Minibinder design against a cupin domain-containing protein

The target is a cupin domain-containing protein from Oceanospirillaceae.

Target sequence: MTTVLRLTETPATDLVPADGASAGNPMEGVSELFESDQHSAFAGSWYCSQGQITVEDYPFDEVCFITEGKVGITDLDSGVEEIFTAGQAFICRKGTNLLWTVYEDTRKYYVGMPAK

Starting binder sequence: SAYDLLRQAREILRRLRESSTFDEIEELYEKFKEVQDRFYALTGLEMNEEDARAKARVDRFAADPDFDAPTLKFFARRLFRHDIFRSYEALERR

Computed backbone of the complex, before any changes:
Amino acid sequence: MTTVLRLTETPATDLVPADGASAGNPMEGVSELFESDQHSAFAGSWYCSQGQITVEDYPFDEVCFITEGKVGITDLDSGVEEIFTAGQAFICRKGTNLLWTVYEDTRKYYVGMPAK
Amino acid sequence: SAYDLLRQAREILRRLRESSTFDEIEELYEKFKEVQDRFYALTGLEMNEEDARAKARVDRFAADPDFDAPTLKFFARRLFRHDIFRSYEALERR
Repeated sequence: MTTVLRLTETPATDLVPADGASAGNPMEGVSELFESDQHSAFAGSWYCSQGQITVEDYPFDEVCFITEGKVGITDLDSGVEEIFTAGQAFICRKGTNLLWTVYEDTRKYYVGMPAK
Repeated sequence: SAYDLLRQAREILRRLRESSTFDEIEELYEKFKEVQDRFYALTGLEMNEEDARAKARVDRFAADPDFDAPTLKFFARRLFRHDIFRSYEALERR
């Protein structure tokens, strides 16, 4: 393996309703650009329009790097929200119950790390 | 009808939300593929190229039980949502 792989932003076209949408009509796009044979990890880019998305029993650990917009991540068990904007990053932990509040059109790069 | 097949696909997506084991999710994914094949055979429409690539990826996940059930479920649901939505729009344009 001798190649640097570029992560490119997903276009804000051909969007679909976000999975887990719980308020508004958030529309999402995803470009999954890398999958690691060695670590069962994957990486890509995401776009989502304004709205709320509920994710129960988060499927994997996910590192999120916000490149544009504003998103709040609320831990539904505690009710505590943390807000992230461009240049900021966070981790969503597997098994948690989270509310994503997409305050405006938001973009991120991500790395997902499933079990095994 | 084509709309009946899309309703069947939506029901599979709904069942996936409640599924918890790799085998349950794999079985629902196989059923979804049959509905997709029937839809495209009936309508003459083709699967979107992005969704076709995602399908090939989910096929690889489903063939490897070392991926855990939540991960297979997540990617299968992503594929189903994209395919159903685009198929409905394509049908409406006819």

All structures and all gains or losses in binding described here are computed predictions, and none has been checked by experiment.

1. T71Q, in binder helix 4, is predicted to be tolerated, with no real change from the starting design. Glutamine rests against target P114 just as threonine does, while binder R57 gives up its salt bridge to target E32 and settles against E35. The starting design remains the template, the best so far and the basis for the next edit.

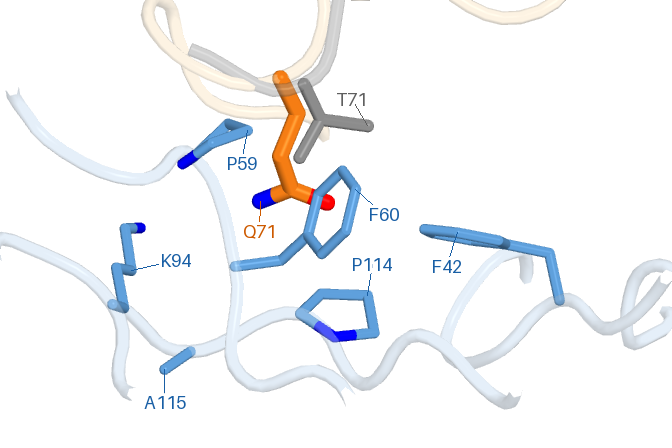
T71Q beside target F42, F60 and P114, with the old side chain in gray, the new one in orange and target residues in blue. Dashes in these pictures mark polar contacts in a single prediction; the text counts only contacts that most of the models share.

2. L45F, in a binder loop, is strongly disfavored by the calculation. The leucine has no stable contact with the target, yet the phenylalanine design cannot be placed reliably. The contacts do not explain this result.

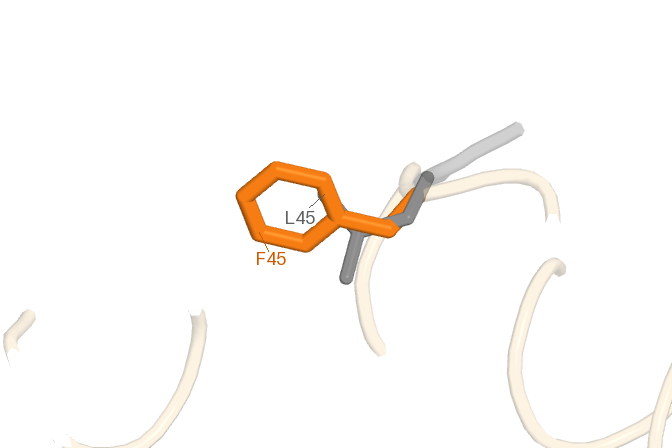
L45F laid onto the template's pose, with no target residue close enough to draw.

3. D68W, in the loop before binder helix 4, is predicted to diminish binding sharply. Aspartate forms a salt bridge with target K94, whereas tryptophan yields no dependable complex. The lost charge, the added bulk or both may be responsible.

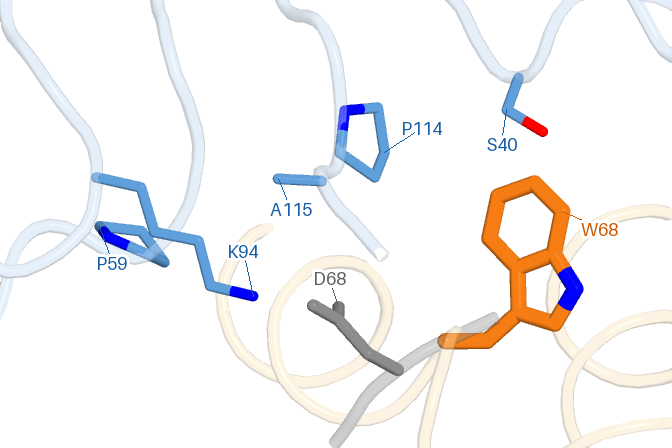
D68W near target S40, K94, P114 and A115.

4. T71W is predicted to be very damaging. Threonine fits against target P114, but with tryptophan the binder's placement becomes uncertain. Since this template accepts glutamine, the large, rigid ring probably exceeds the room available.

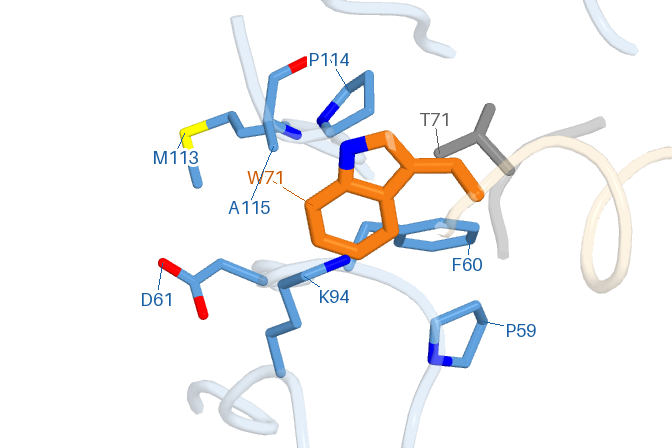
T71W laid onto the template's pose, near target P59, F60 and P114.

5. P70Y, early in helix 4, is heavily disfavored by the calculation. The binder's proline lies against target P59, and no reliable arrangement emerges with tyrosine. A compact ring may suit both this close approach and the start of a helix.

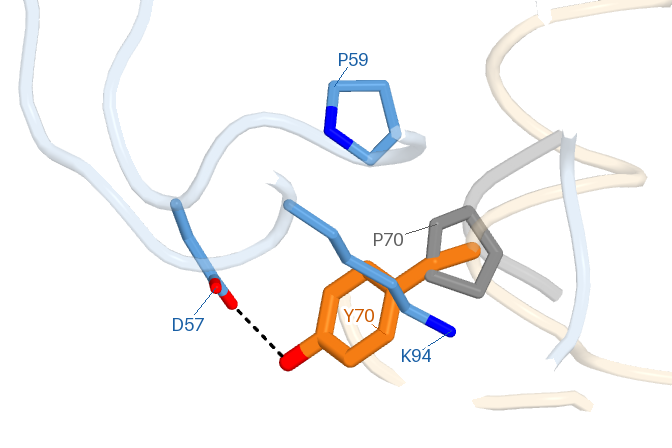
P70Y with target D57, P59 and K94.

6. R78L, in helix 4, is predicted to diminish binding greatly. Arginine leans on target V30 and pairs with E32, while the leucine design has no settled position. Leucine offers a nonpolar surface but cannot complement the acid, a likely reason for the loss.

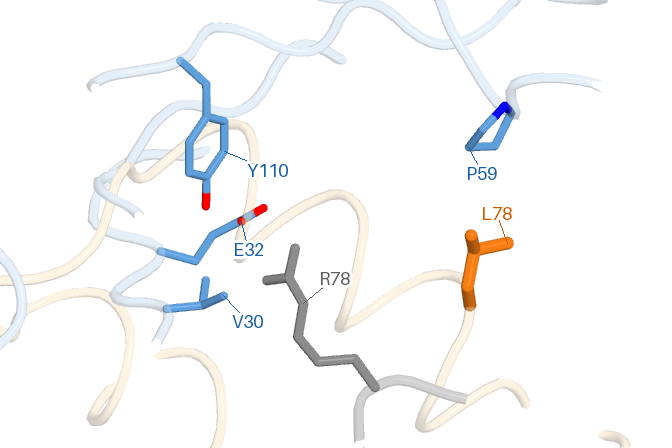
R78L laid onto the template's pose, near target V30, E32 and Y110.

7. E89R, late in helix 4, is predicted to boost binding substantially. Glutamate has no lasting target contact, but arginine forms a salt bridge with target D14 and a hydrogen bond to the L15 backbone. Reversing the charge plausibly turns repulsion from this acidic loop into attraction. Binder N48 and H82 also gain hydrogen bonds to target D14 and E28, respectively, and binder T71 meets target F60, although binder D68 loses its bridge to target K94. This design becomes the template.

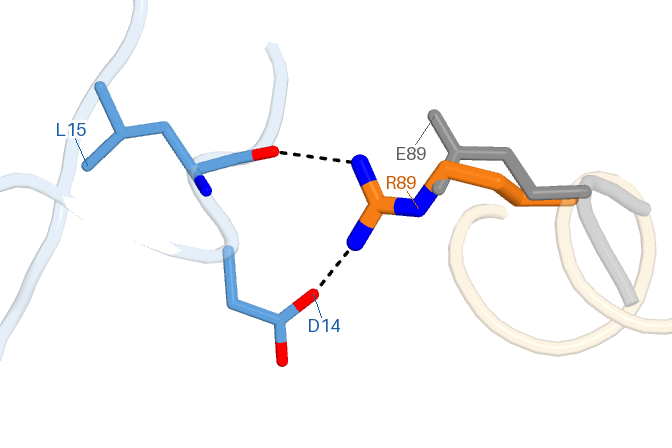
E89R beside target D14 and L15.

8. F75H, in helix 4, is favored by the calculation. Phenylalanine touches target E32 and F42, and histidine keeps only F42. Binder F61 and T71 now also reach target F42, and binder R89 adds a hydrogen bond to the target's D14 backbone. A smaller, more polar ring may sit better beside an acid and let its neighbors close in. The template now carries E89R+F75H.

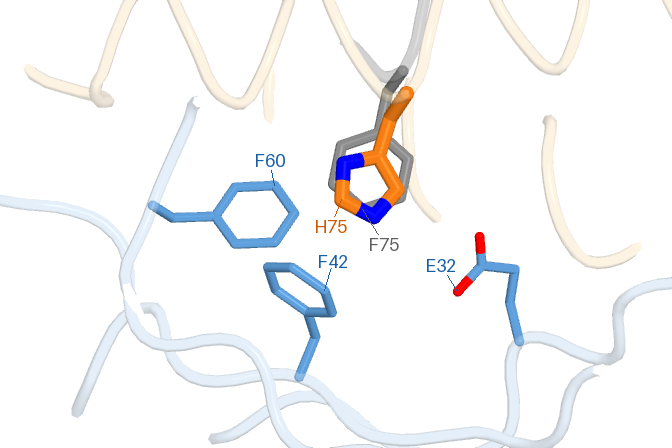
F75H with target E32, F42 and F60.

9. T71Q, made on the updated template, is predicted to be highly damaging. Threonine now nestles among target F42, F60 and P114, of which glutamine retains only F60. Binder N48, E50 and R57 lose hydrogen bonds as well. The same edit is neutral in design 1, which suggests that the site has become too snug for a longer side chain.

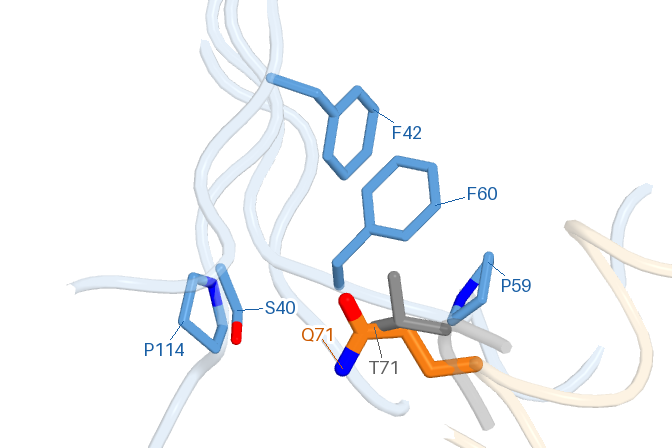
T71Q among target F42, P59, F60 and P114.

10. R81V, in helix 4, is predicted to diminish binding markedly. Arginine makes a salt bridge with target D19 and a hydrogen bond to the P17 backbone, whereas the short, uncharged valine only grazes those residues. New hydrogen bonds from binder R57 and H75 to target E32 apparently do not compensate, and R57 loses other polar contacts.

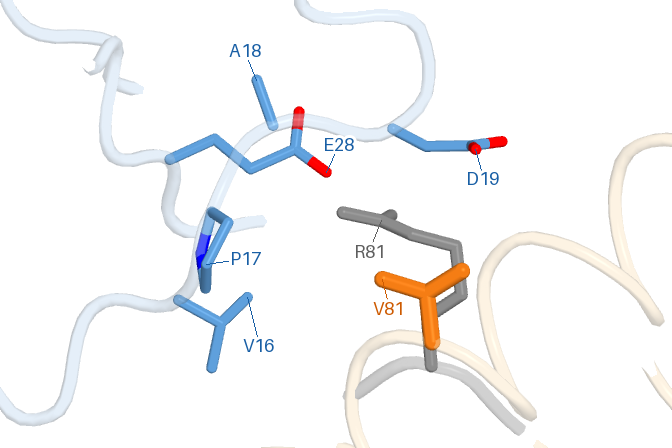
R81V near target P17, D19 and E28.

11. T71E is strongly disfavored by the calculation. Threonine's fit against target F42, F60 and P114 gives way to an uncertain complex. Glutamate has roughly the length of glutamine and adds a charge that is probably costly among these nonpolar rings.

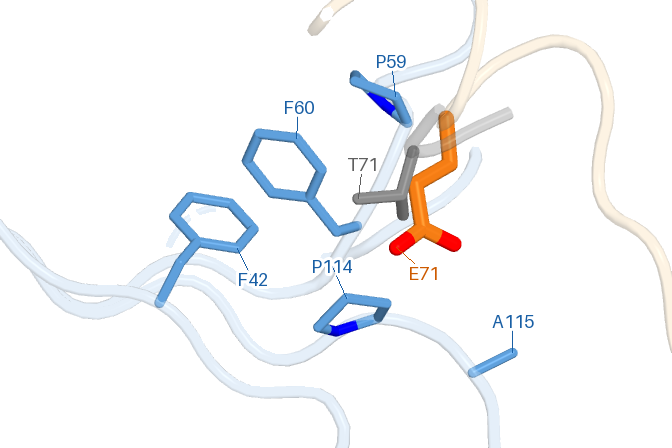
T71E with target F42, F60 and P114.

12. F85D, in helix 4, is predicted to be severely damaging. Phenylalanine covers target V16 and P17, but aspartate reaches only V16, and binder R57 loses its hydrogen bonds to the target backbone. The edit likely both uncovers a nonpolar patch and brings an unwelcome charge to an already acidic loop.

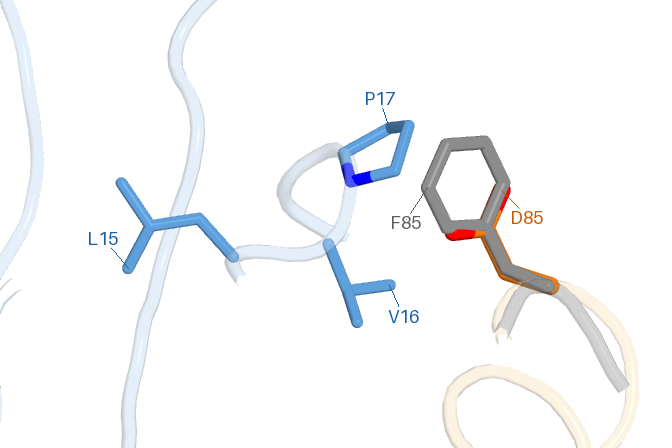
F85D beside target L15, V16 and P17.

13. For F74E, also in helix 4, binding is predicted to diminish steeply. The phenylalanine ring lies on target P59 and F60, and with glutamate no trustworthy placement is found. A carboxylate is presumably a poor substitute on this hydrophobic surface.

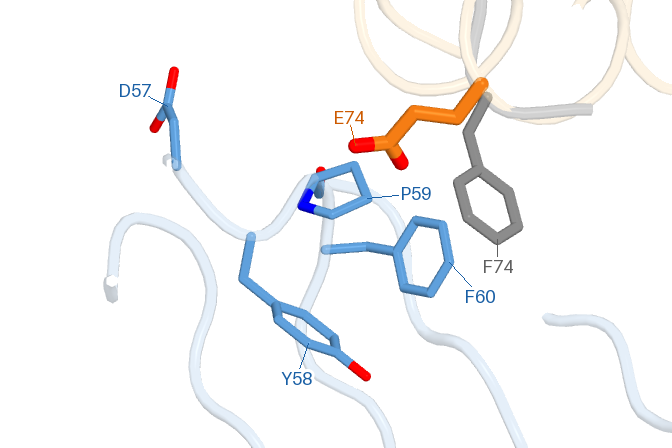
F74E laid onto the template's pose, near target D57, P59 and F60.

14. R78Y is disfavored by the calculation by a wide margin. Arginine spans target V30 and E32, while tyrosine leaves the binding mode unresolved. With both an aliphatic and an aromatic replacement faring badly, the salt bridge to E32 looks like the feature to preserve.

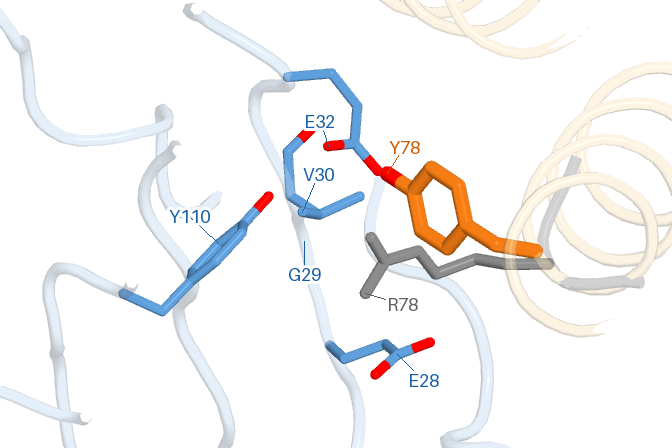
R78Y laid onto the template's pose, near target E28, V30 and E32.

15. E50Q, in binder helix 3, is predicted to leave binding essentially unchanged. Glutamate hydrogen-bonds to target S31, whereas glutamine merely brushes target P11, V30 and S31. Binder R57 gains a hydrogen bond to target Y110, so the S31 bond may be either minor or offset. The edit is not carried forward.

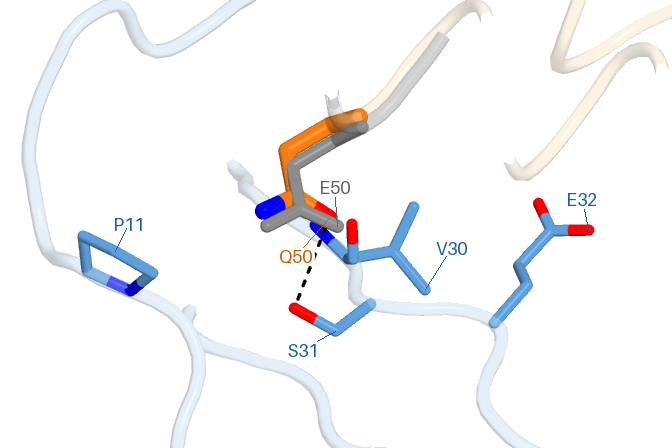
E50Q with target P11, V30, S31 and E32.

16. R57F, in helix 3, is predicted to be very damaging. Arginine bridges to target E32 and E35, touches F42 and hydrogen-bonds to the backbone of F34 and A43. The phenylalanine design gives no credible complex, probably because its ring supplies neither the charge nor the hydrogen-bond donors that these strands accept.

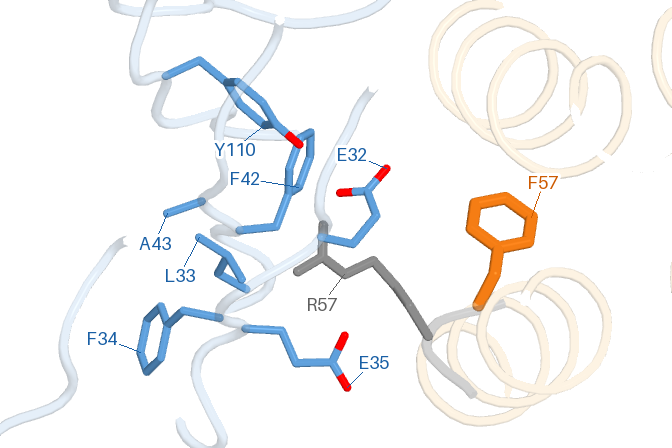
R57F laid onto the template's pose, near target E32, F34, E35, F42 and A43.

17. N48E, in the loop before helix 3, is predicted to diminish binding greatly. Asparagine hydrogen-bonds to target D14, while glutamate finds no stable partner, and binder R57 loses its hold on the target backbone. Replacing a donor with an acid likely sets up repulsion from D14.

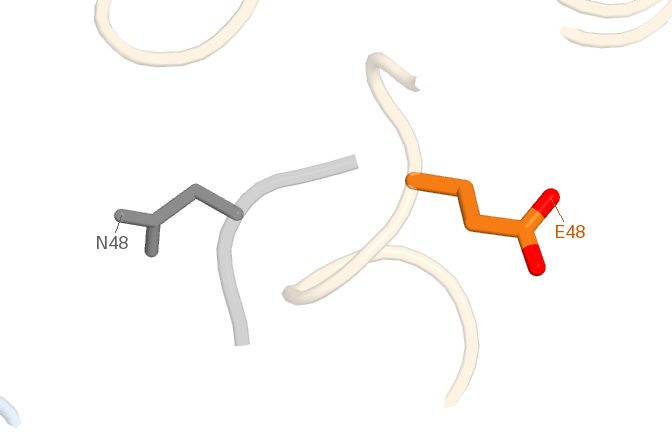
N48E with the old binder laid onto the new pose and no target residue close enough to draw.

18. R86K, in helix 4, is disfavored by the calculation. Lysine still lies against target D14 and V16 but lacks arginine's salt bridge and backbone hydrogen bond to D14. Binder R57 and F61 also lose contacts. Charge alone seems insufficient without arginine's reach and broad, hydrogen-bonding tip.

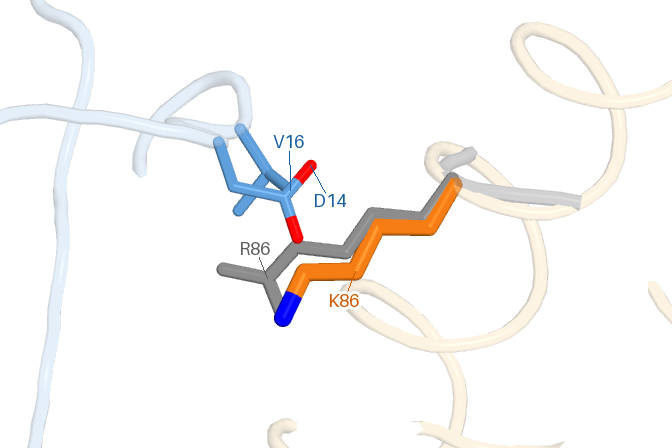
R86K beside target D14 and V16.

19. H82N, in helix 4, is predicted to diminish binding. Histidine touches target V16 and E28 and hydrogen-bonds to the latter. Asparagine keeps only V16, perhaps because it is too short to span the gap, and binder R57 loses its salt bridge to target E35.

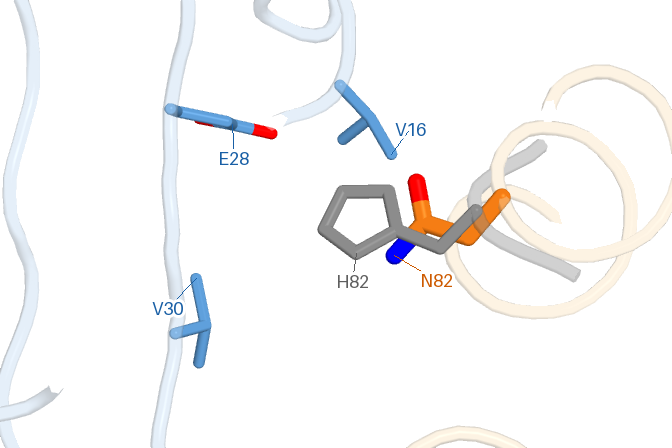
H82N with target V16, E28 and V30.

The best overall is design 8, E89R+F75H, which is predicted to bind far better than the starting design and has a confidently modelled interface.

Final binder sequence: SAYDLLRQAREILRRLRESSTFDEIEELYEKFKEVQDRFYALTGLEMNEEDARAKARVDRFAADPDFDAPTLKFHARRLFRHDIFRSYRALERR

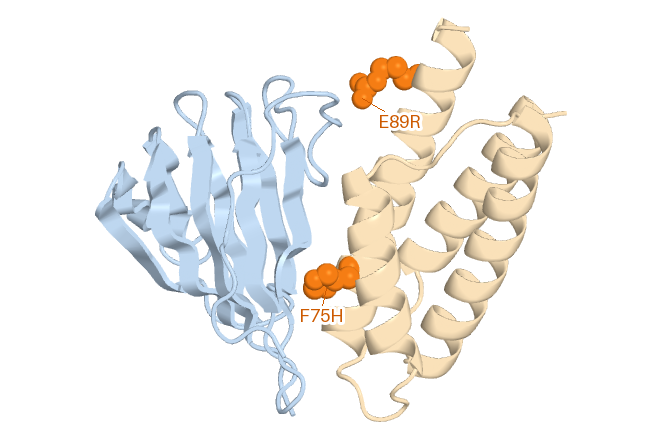
The whole final complex, with the target in pale blue, the binder in pale orange and the side chains changed by E89R+F75H as orange spheres.

The predictions favor a binder that meets this target's acids with arginines and other hydrogen-bond donors. On the target's strands, binder R57 engages E32, E35 and nearby backbone, R78 pairs with E32, and H82 reaches E28. Along the target loop from D14 to D19, the favored binder residues are arginine at 81, 86 and 89 and a neutral donor, asparagine, at 48.

The nonpolar patches call for a close fit. The calculation prefers binder F74 on target P59 and F60, binder F85 on target V16 and P17, and histidine over phenylalanine at binder position 75, beside target F42. Compact proline and threonine suit binder positions 70 and 71, while position 50 accepts either glutamate or glutamine.

In the binder, the predictions argue against acids at 48, 71, 74, 85 and 89, and against bulky aromatics at 45, 68, 70 and 71. They also disfavor uncharged replacements for R57, R78 and R81, and even conservative substitutes for H82 and R86.